The target is an F5/8 type C domain-containing protein from bacteria.

Target sequence: MKRDLRSNVDVAQTLAPAARVNGTANGVTVDLQGYESAMFAFEAGAWTDGSHTPSIQHSDDGTTFVAAAAPDIQGAFAPVTSGTGQNAVQRVGYVGSKRYVRGSVLTSGATTGLVQSMAVVRSRARVSPLP

Starting minibinder: SLNEQQYYLMAGEAFLKKSDKVKKEYGGKLKESDAKKALEEFVKELRKKLEENGLEDKAMLERIIAMHAKIFKNFLKKLIAAQ

Here is the predicted structure of the unmutated complex.
Amino acid sequence: MKRDLRSNVDVAQTLAPAARVNGTANGVTVDLQGYESAMFAFEAGAWTDGSHTPSIQHSDDGTTFVAAAAPDIQGAFAPVTSGTGQNAVQRVGYVGSKRYVRGSVLTSGATTGLVQSMAVVRSRARVSPLP
Amino acid sequence: SLNEQQYYLMAGEAFLKKSDKVKKEYGGKLKESDAKKALEEFVKELRKKLEENGLEDKAMLERIIAMHAKIFKNFLKKLIAAQ
Repeated sequence: MKRDLRSNVDVAQTLAPAARVNGTANGVTVDLQGYESAMFAFEAGAWTDGSHTPSIQHSDDGTTFVAAAAPDIQGAFAPVTSGTGQNAVQRVGYVGSKRYVRGSVLTSGATTGLVQSMAVVRSRARVSPLP
Repeated sequence: SLNEQQYYLMAGEAFLKKSDKVKKEYGGKLKESDAKKALEEFVKELRKKLEENGLEDKAMLERIIAMHAKIFKNFLKKLIAAQ
């Protein structure tokens, strides 16, 4: 049994790197079937303007998404509204029970925006040695 | 219960809806008096929406409103300048 992260963790892109402006950017669907835990990593690059609010959406069928409610998430994304939040990574866990997830970023007041990306880190339970 | 992230999502949605409404309503003929009225309406509507959805932390409420009012005012200035 390999113990390293690469063997036990999958990383899937949900939002490709891009500068984003006004609107909602919805990520690519990530299927959690076969995984026991998931975490979203939001990476902020250079900030120029706007308020950028990342969130987690989830779905039972992979097509109808709703925002994950507070009981289904571990932590919270801080909005990026100035240079204070740029060039940083934020991590929020998903602890809900739905099969499909995706990242989403709502941007307002941006003409140039924030360079950003989001990935889903998924892991399987490790088998422990029996006593 | 809702967290700060979810209130920022509400505020961003309100911004986008109101900005679209202003663009459609005035169609390149927005005056400074109209912009002042639209900003006041946006602030009132946003405050009401956040309070109705359980935001009781006054410091967070005012921070969210101040941030979105600032970017909405800038949007209105850019809209007038582009006419």

All structures and effects on binding described here are computed predictions, and none has been measured.

## Candidate 1: Y8V

Given Y8V, the model expects greatly diminished binding, so the starting design remains the incumbent. Y8 sits on the binder's first helix and rests against the target's P79, while with valine there is no reliable placement of the binder. Aromatic rings stack well on proline, and a short, branched side chain probably cannot reach far enough to do the same job.

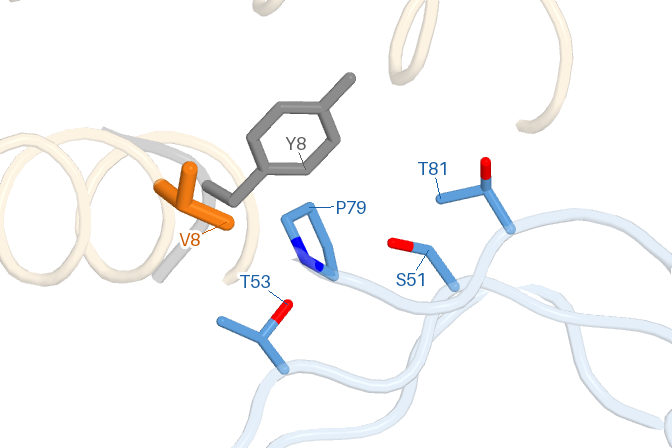
Y8V, with the old side chain in gray, the new one in orange, and target residues S51, T53, P79 and T81 in blue. Dashes in these pictures mark polar contacts in a single prediction; only those that persist from model to model count as bonds in the text.

## Candidate 2: Q5D+H68S

Next to the incumbent, Q5D+H68S is predicted to bind far worse. Q5, on helix 1, lies against the target's S55 and F77 and hydrogen-bonds to the F77 backbone. H68, on helix 3, only grazes the target's S51 and S108. The candidate has no well-defined binding mode. Aspartate cannot donate a hydrogen bond as an amide does, which may matter, but either replacement could be responsible.

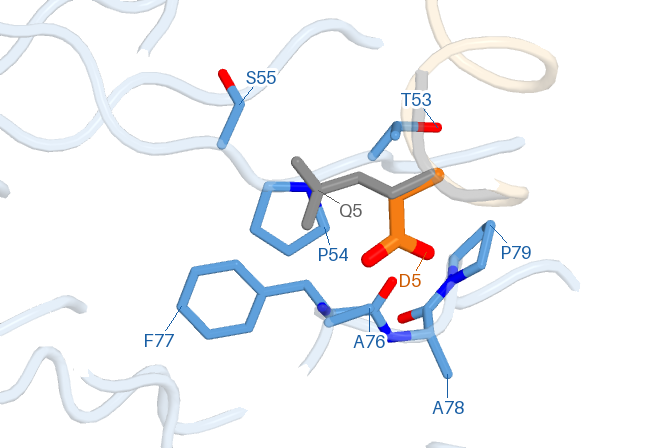
Q5D, laid onto the incumbent's pose, near target residues P54, S55 and F77.

## Candidate 3: E13I

The modelled interaction of the E13I candidate loses a great deal of strength against the incumbent. E13 on helix 1 leans on the target's L106. Isoleucine might seem a natural partner for leucine, yet the binder's position becomes uncertain. Perhaps this site needs a side chain that offers its methylenes to L106 while keeping a polar tip in water.

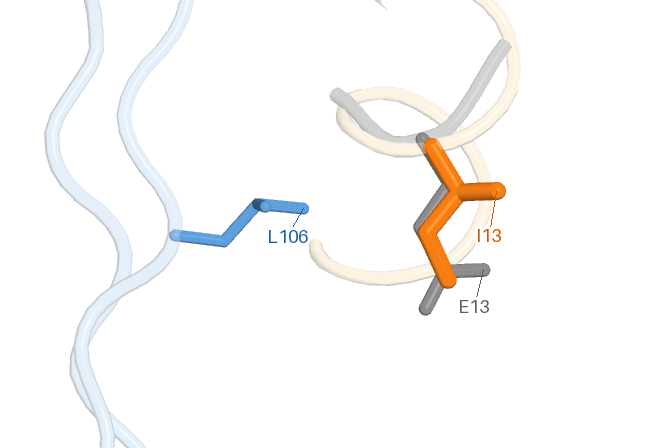
E13I beside the target's L106.

## Candidate 4: E13L

In terms of predicted binding, E13L is a large step backward from the incumbent. Again the glutamate's contact with target L106 gives way to a complex too uncertain to interpret. Leucine is comfortable in a helix, so isoleucine's beta branching is unlikely to be the whole story. Loss of the carboxylate is the common factor, although the contacts do not show why it matters.

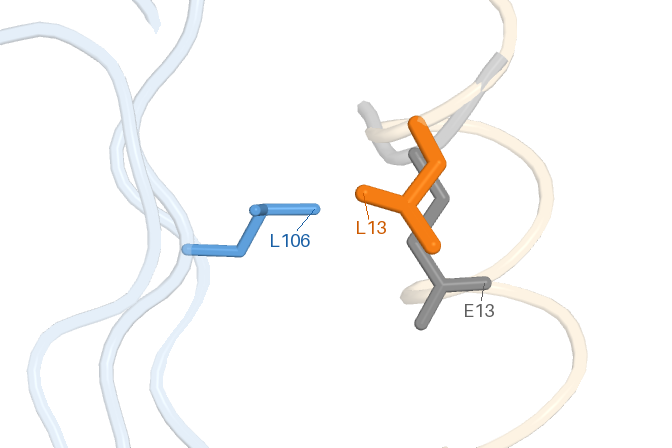
E13L beside the target's L106.

## Candidate 5: G12Y

G12Y leaves the binder's computed hold on the target much looser than the incumbent's. G12, on helix 1, just brushes the target's L106 and S108, and with tyrosine there the model cannot settle on a docking arrangement. Glycine probably lets the helix approach this strand closely, leaving no room for a large ring.

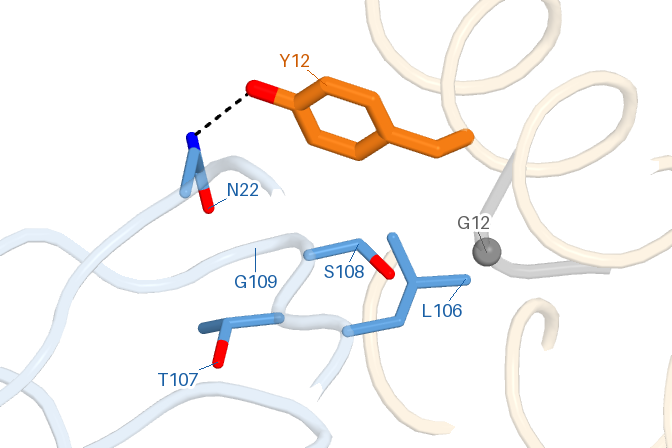
G12Y with target residues N22, L106, T107, S108 and G109.

## Candidate 6: Q5I

With Q5I, the model expects binding to fall far below the incumbent's. Isoleucine lacks the amide that bonds to the target's F77 backbone, and no trustworthy arrangement replaces the old packing against S55 and F77. Here position 5 changes alone, which suggests that this stretch of target backbone needs a polar partner.

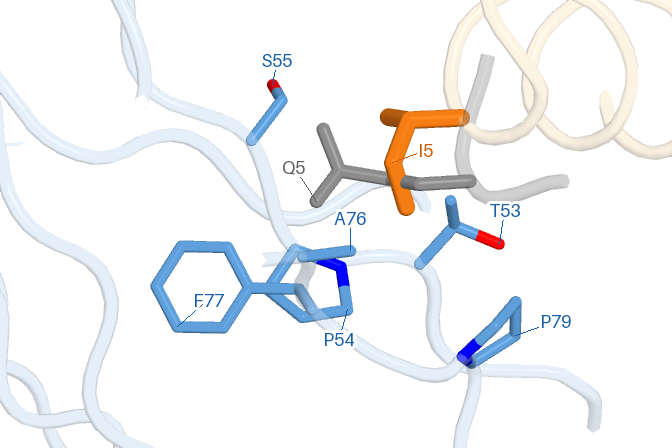
Q5I among target residues T53, P54, S55 and F77.

## Candidate 7: L16M

Compared with the incumbent, L16M is predicted to bind worse. L16 on helix 1 nestles among the target's N22, G23, L106 and S108, whereas the methionine candidate cannot be placed with confidence. Both side chains are hydrophobic, so the likely difference is shape, with the longer, more flexible methionine fitting this patch less neatly.

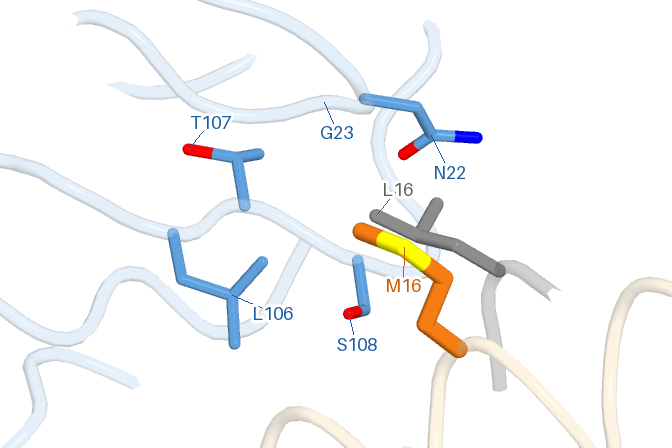
L16M with target residues N22, G23, L106, T107 and S108.

## Candidate 8: Q5F

The predicted interaction of the Q5F candidate is far weaker than the incumbent's. One could imagine a phenyl ring pairing with the target's F77, but no convincing complex emerges. As with isoleucine, the side chain can no longer hydrogen-bond to the F77 backbone, and the extra bulk may also crowd the site.

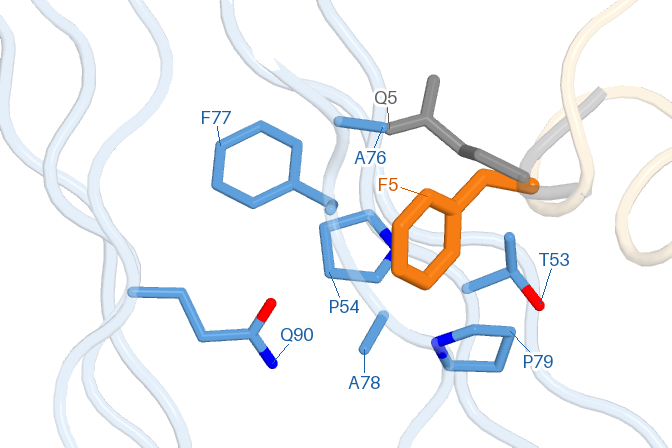
Q5F, superimposed on the incumbent's pose, near target residues T53, P54, F77 and Q90.

## Candidate 9: Y8K

For modelled binding, Y8K is a major setback relative to the incumbent. The ring that covered the target's P79 is gone, and the binder's placement is unresolved. Lysine has the length that valine lacks, so reach alone seems insufficient. Both results point to a need for a broad, flat face against the proline.

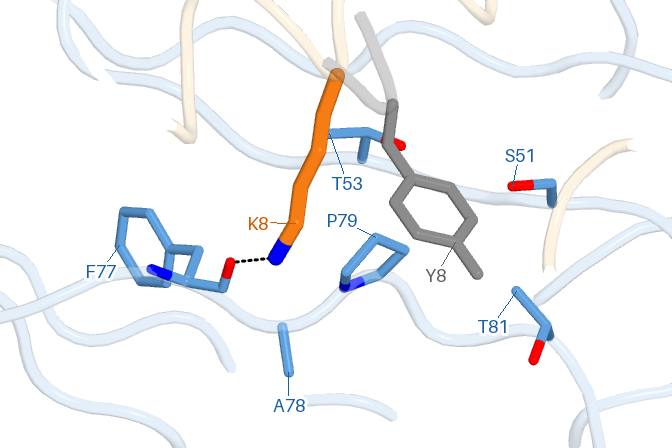
Y8K with target residues T53, F77, P79 and T81.

## Candidate 10: Q5Y+L16S

Q5Y+L16S leaves the predicted grip on the target far looser than the incumbent's. Tyrosine displaces the amide that bonds to the target's F77 backbone, while serine removes most of the surface that meets its N22, G23, L106 and S108. The resulting complex is too uncertain to read. The damage cannot be apportioned, though Q5F suggests that a ring at position 5 could be enough.

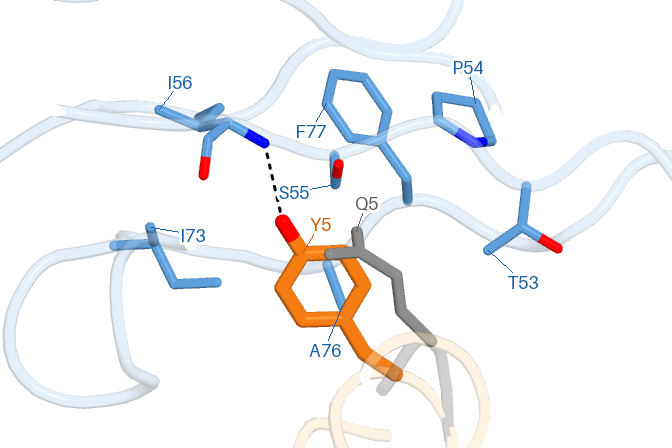
Q5Y among target residues P54, S55, I73 and F77.

## Candidate 11: F15N

Given F15N, the model expects greatly improved binding, and this candidate becomes the incumbent. F15 on helix 1 lay against the target's S108 and G109, and asparagine keeps only the S108 contact. Elsewhere, the binder's Q5 gives up packing against target S55 and gains a hydrogen bond to the P54 backbone. On helix 3, M67 now reaches the target's P79, and I71 its G50.

Since the gains lie away from the replacement, a reasonable reading is that the rigid phenyl ring kept both helices from seating properly.

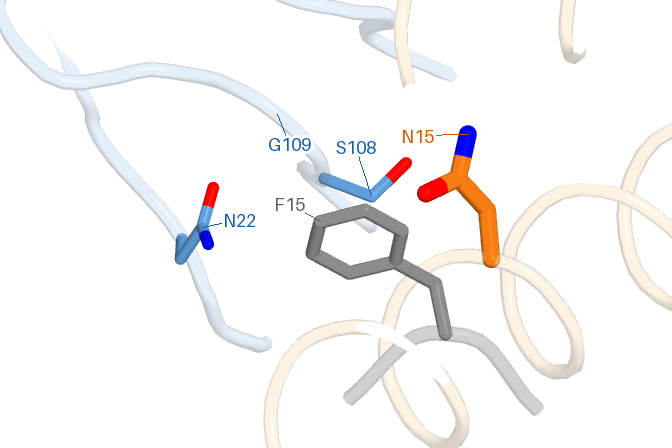
F15N with target residues N22, S108 and G109.

## Candidate 12: Q5N+L16Q

Next to the incumbent, Q5N+L16Q is predicted to bind about equally well, and it is not carried forward. N5 keeps the hydrogen bonds to the target backbone at P54 and F77 but loses the packing against I73 and F77. Where L16 touched the target's N22, G23 and S108, Q16 bonds to the backbones of G23 and T107 and lies along L106, T107 and S108.

A shorter amide appears workable at position 5, and hydrogen bonds may substitute for leucine's fit at 16. A gain at one site could, however, be masking a loss at the other.

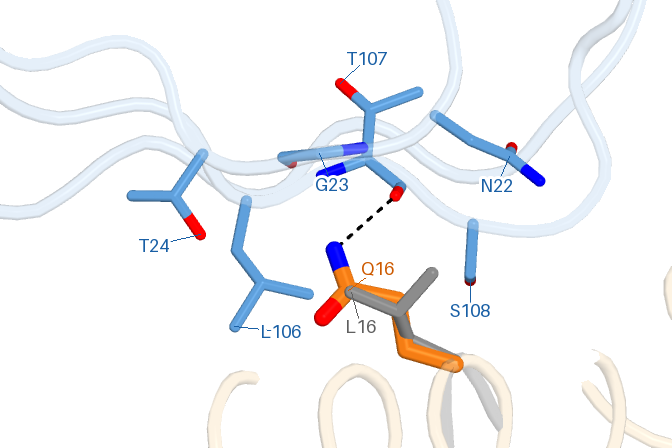
L16Q with target residues G23, L106, T107 and S108.

## Candidate 13: N15M+M67I

The computed interaction of N15M+M67I gains strength over the incumbent, and both replacements are kept. M15 touches the target's S108 just as asparagine did, while I67 retains target T81 and lets go of P79. Along helix 1, Q5, Y8 and L9 pick up the target's T53, T81 and L106, respectively. The binder's N3 leaves target A70, and Q5 loses both its packing and its hydrogen bond with F77.

Neither replacement can take the credit alone. Still, methionine's acceptance suggests that the earlier gain at position 15 owed more to removing the ring than to adding polarity.

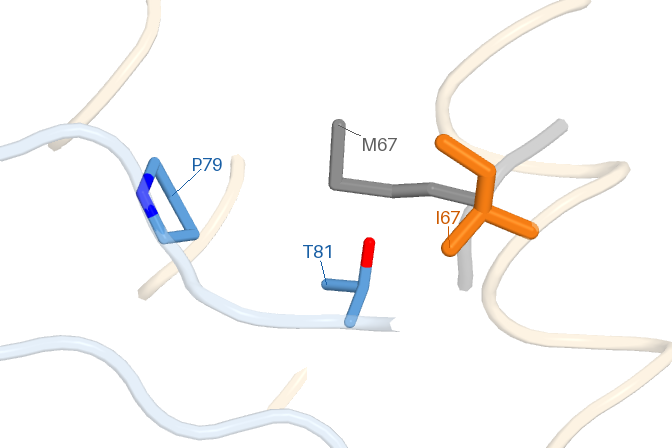
M67I beside target residues P79 and T81.

## Candidate 14: F75W

In terms of predicted binding, F75W is an improvement over the incumbent and is carried forward. F75 on helix 3 contacted the target loop at G109, A110 and T111, whereas tryptophan rests on G109 alone. Meanwhile, the target's L106 gains contact with the binder's L16 and loses it with L9. A broad indole may suit the exposed backbone of a glycine, but the contacts do not really account for the gain.

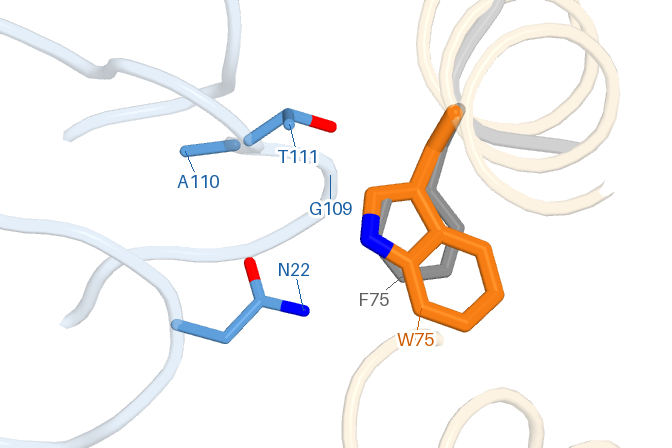
F75W with target residues N22, G109, A110 and T111.

## Candidate 15: H68T+I71S

H68T+I71S leaves the modelled hold much looser than the incumbent's. H68 hydrogen-bonds to the target's S51, but threonine finds no lasting partner. I71 spans the target's G50, S51, T81 and G109, of which serine keeps only T81.

The binder also shifts. Q5 loses target T53 and the P54 backbone bond, Y8 leaves T81, E4 meets target A76, and Q5 and L9 move against S55. The two helix 3 residues probably help set the position of the whole binder, though their separate shares are unknown.

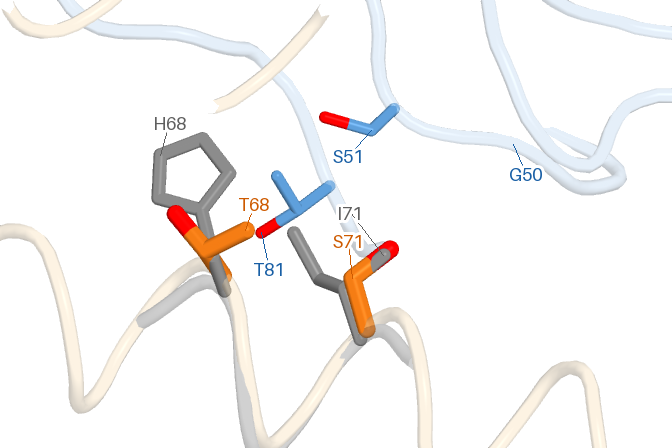
H68T+I71S, with the old binder laid onto the new pose, near target residues G50, S51 and T81.

## Candidate 16: W75H

Given W75H, the model expects essentially unaltered binding, so the incumbent keeps its tryptophan. Histidine preserves the contact with the target's G109 and adds a hydrogen bond to T111. That bond plausibly makes up for the smaller ring surface.

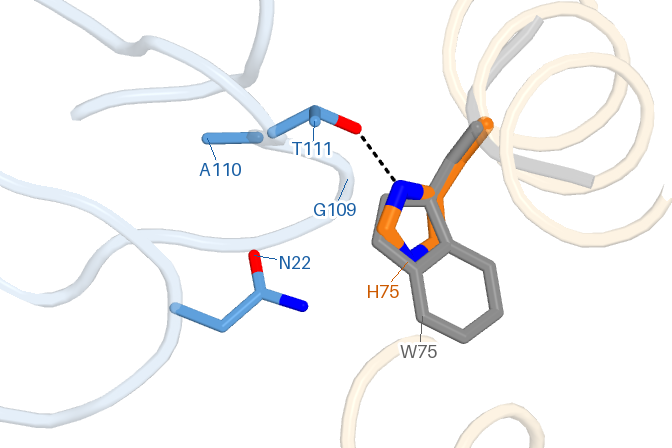
W75H with target residues N22, G109, A110 and T111.

## Candidate 17: I67H+I71M

Set against the incumbent, I67H+I71M is predicted to bind far worse. H67 keeps isoleucine's contact with target T81 and bonds to S51, while the binder's H68 loses its own bond to that serine. M71 touches only the target's G50, giving up S51, T81 and G109. On helix 1, Q5 parts from target T53 and Y8 from T81.

The histidines may compete for S51, and methionine may fill the space less well than compact isoleucine, but the pair does not separate these effects.

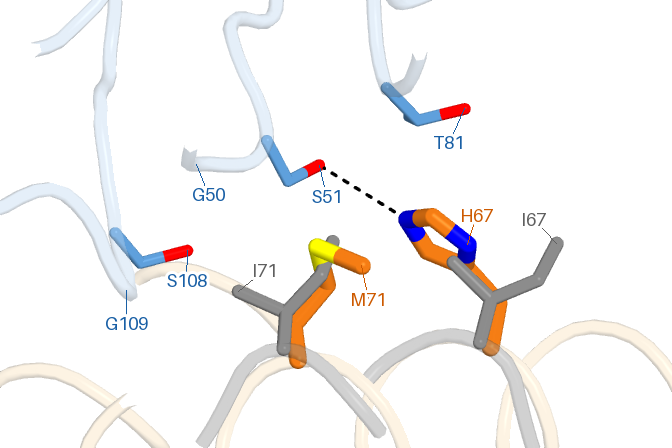
I67H+I71M with target residues G50, S51, T81, S108 and G109.

## The resulting design

The best design overall is candidate 14, which carries F15M+M67I+F75W relative to the start. It is predicted to bind far better than the starting design, with a confidently modelled interface.

Final sequence: SLNEQQYYLMAGEAMLKKSDKVKKEYGGKLKESDAKKALEEFVKELRKKLEENGLEDKAMLERIIAIHAKIFKNWLKKLIAAQ

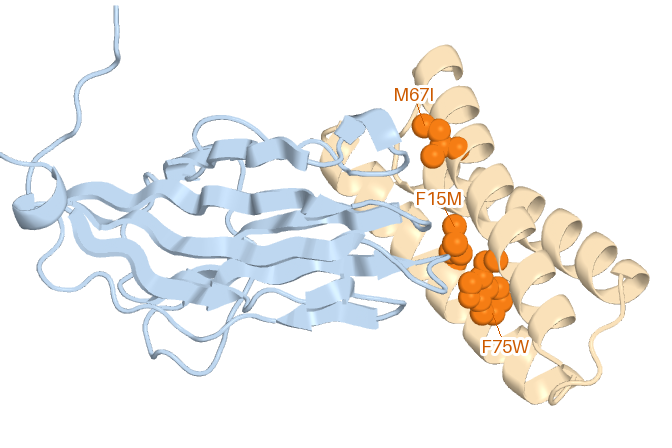
The whole final complex, with the target in pale blue, the binder in pale orange, and the side chains that differ from the start as orange spheres.

## What this target wants

On binder helix 1, the predictions favor an amide at position 5 to hydrogen-bond with the target backbone at P54, and tyrosine at 8 to cover P79 and T81, with L9 alongside against target T53. Facing the target's L106 and S108, they favor keeping G12, E13 and L16, although glutamine at 16 is tolerated together with N5. Position 15 does better without a phenyl ring, taking asparagine or, in company with I67, methionine.

On helix 3, the favored combination is I67 against target T81, H68 bonded to S51, and I71 filling the space among G50, S51, T81 and G109. At 75, tryptophan and histidine serve about equally over the target's G109. The binder's K78 forms a salt bridge with target D49 and touches T111, though neither it nor L9 is tested by replacement.

The predictions argue against hydrophobic or aromatic residues at 5, valine or lysine at 8, a large ring at 12, aliphatic residues at 13 and methionine at 16, all judged on the starting design. They also disfavor replacing I71 together with H68 or I67. Added hydrophobicity is no dependable route to better predicted binding on this surface, which seems to reward close shape matching and partners for its backbone and hydroxyl groups.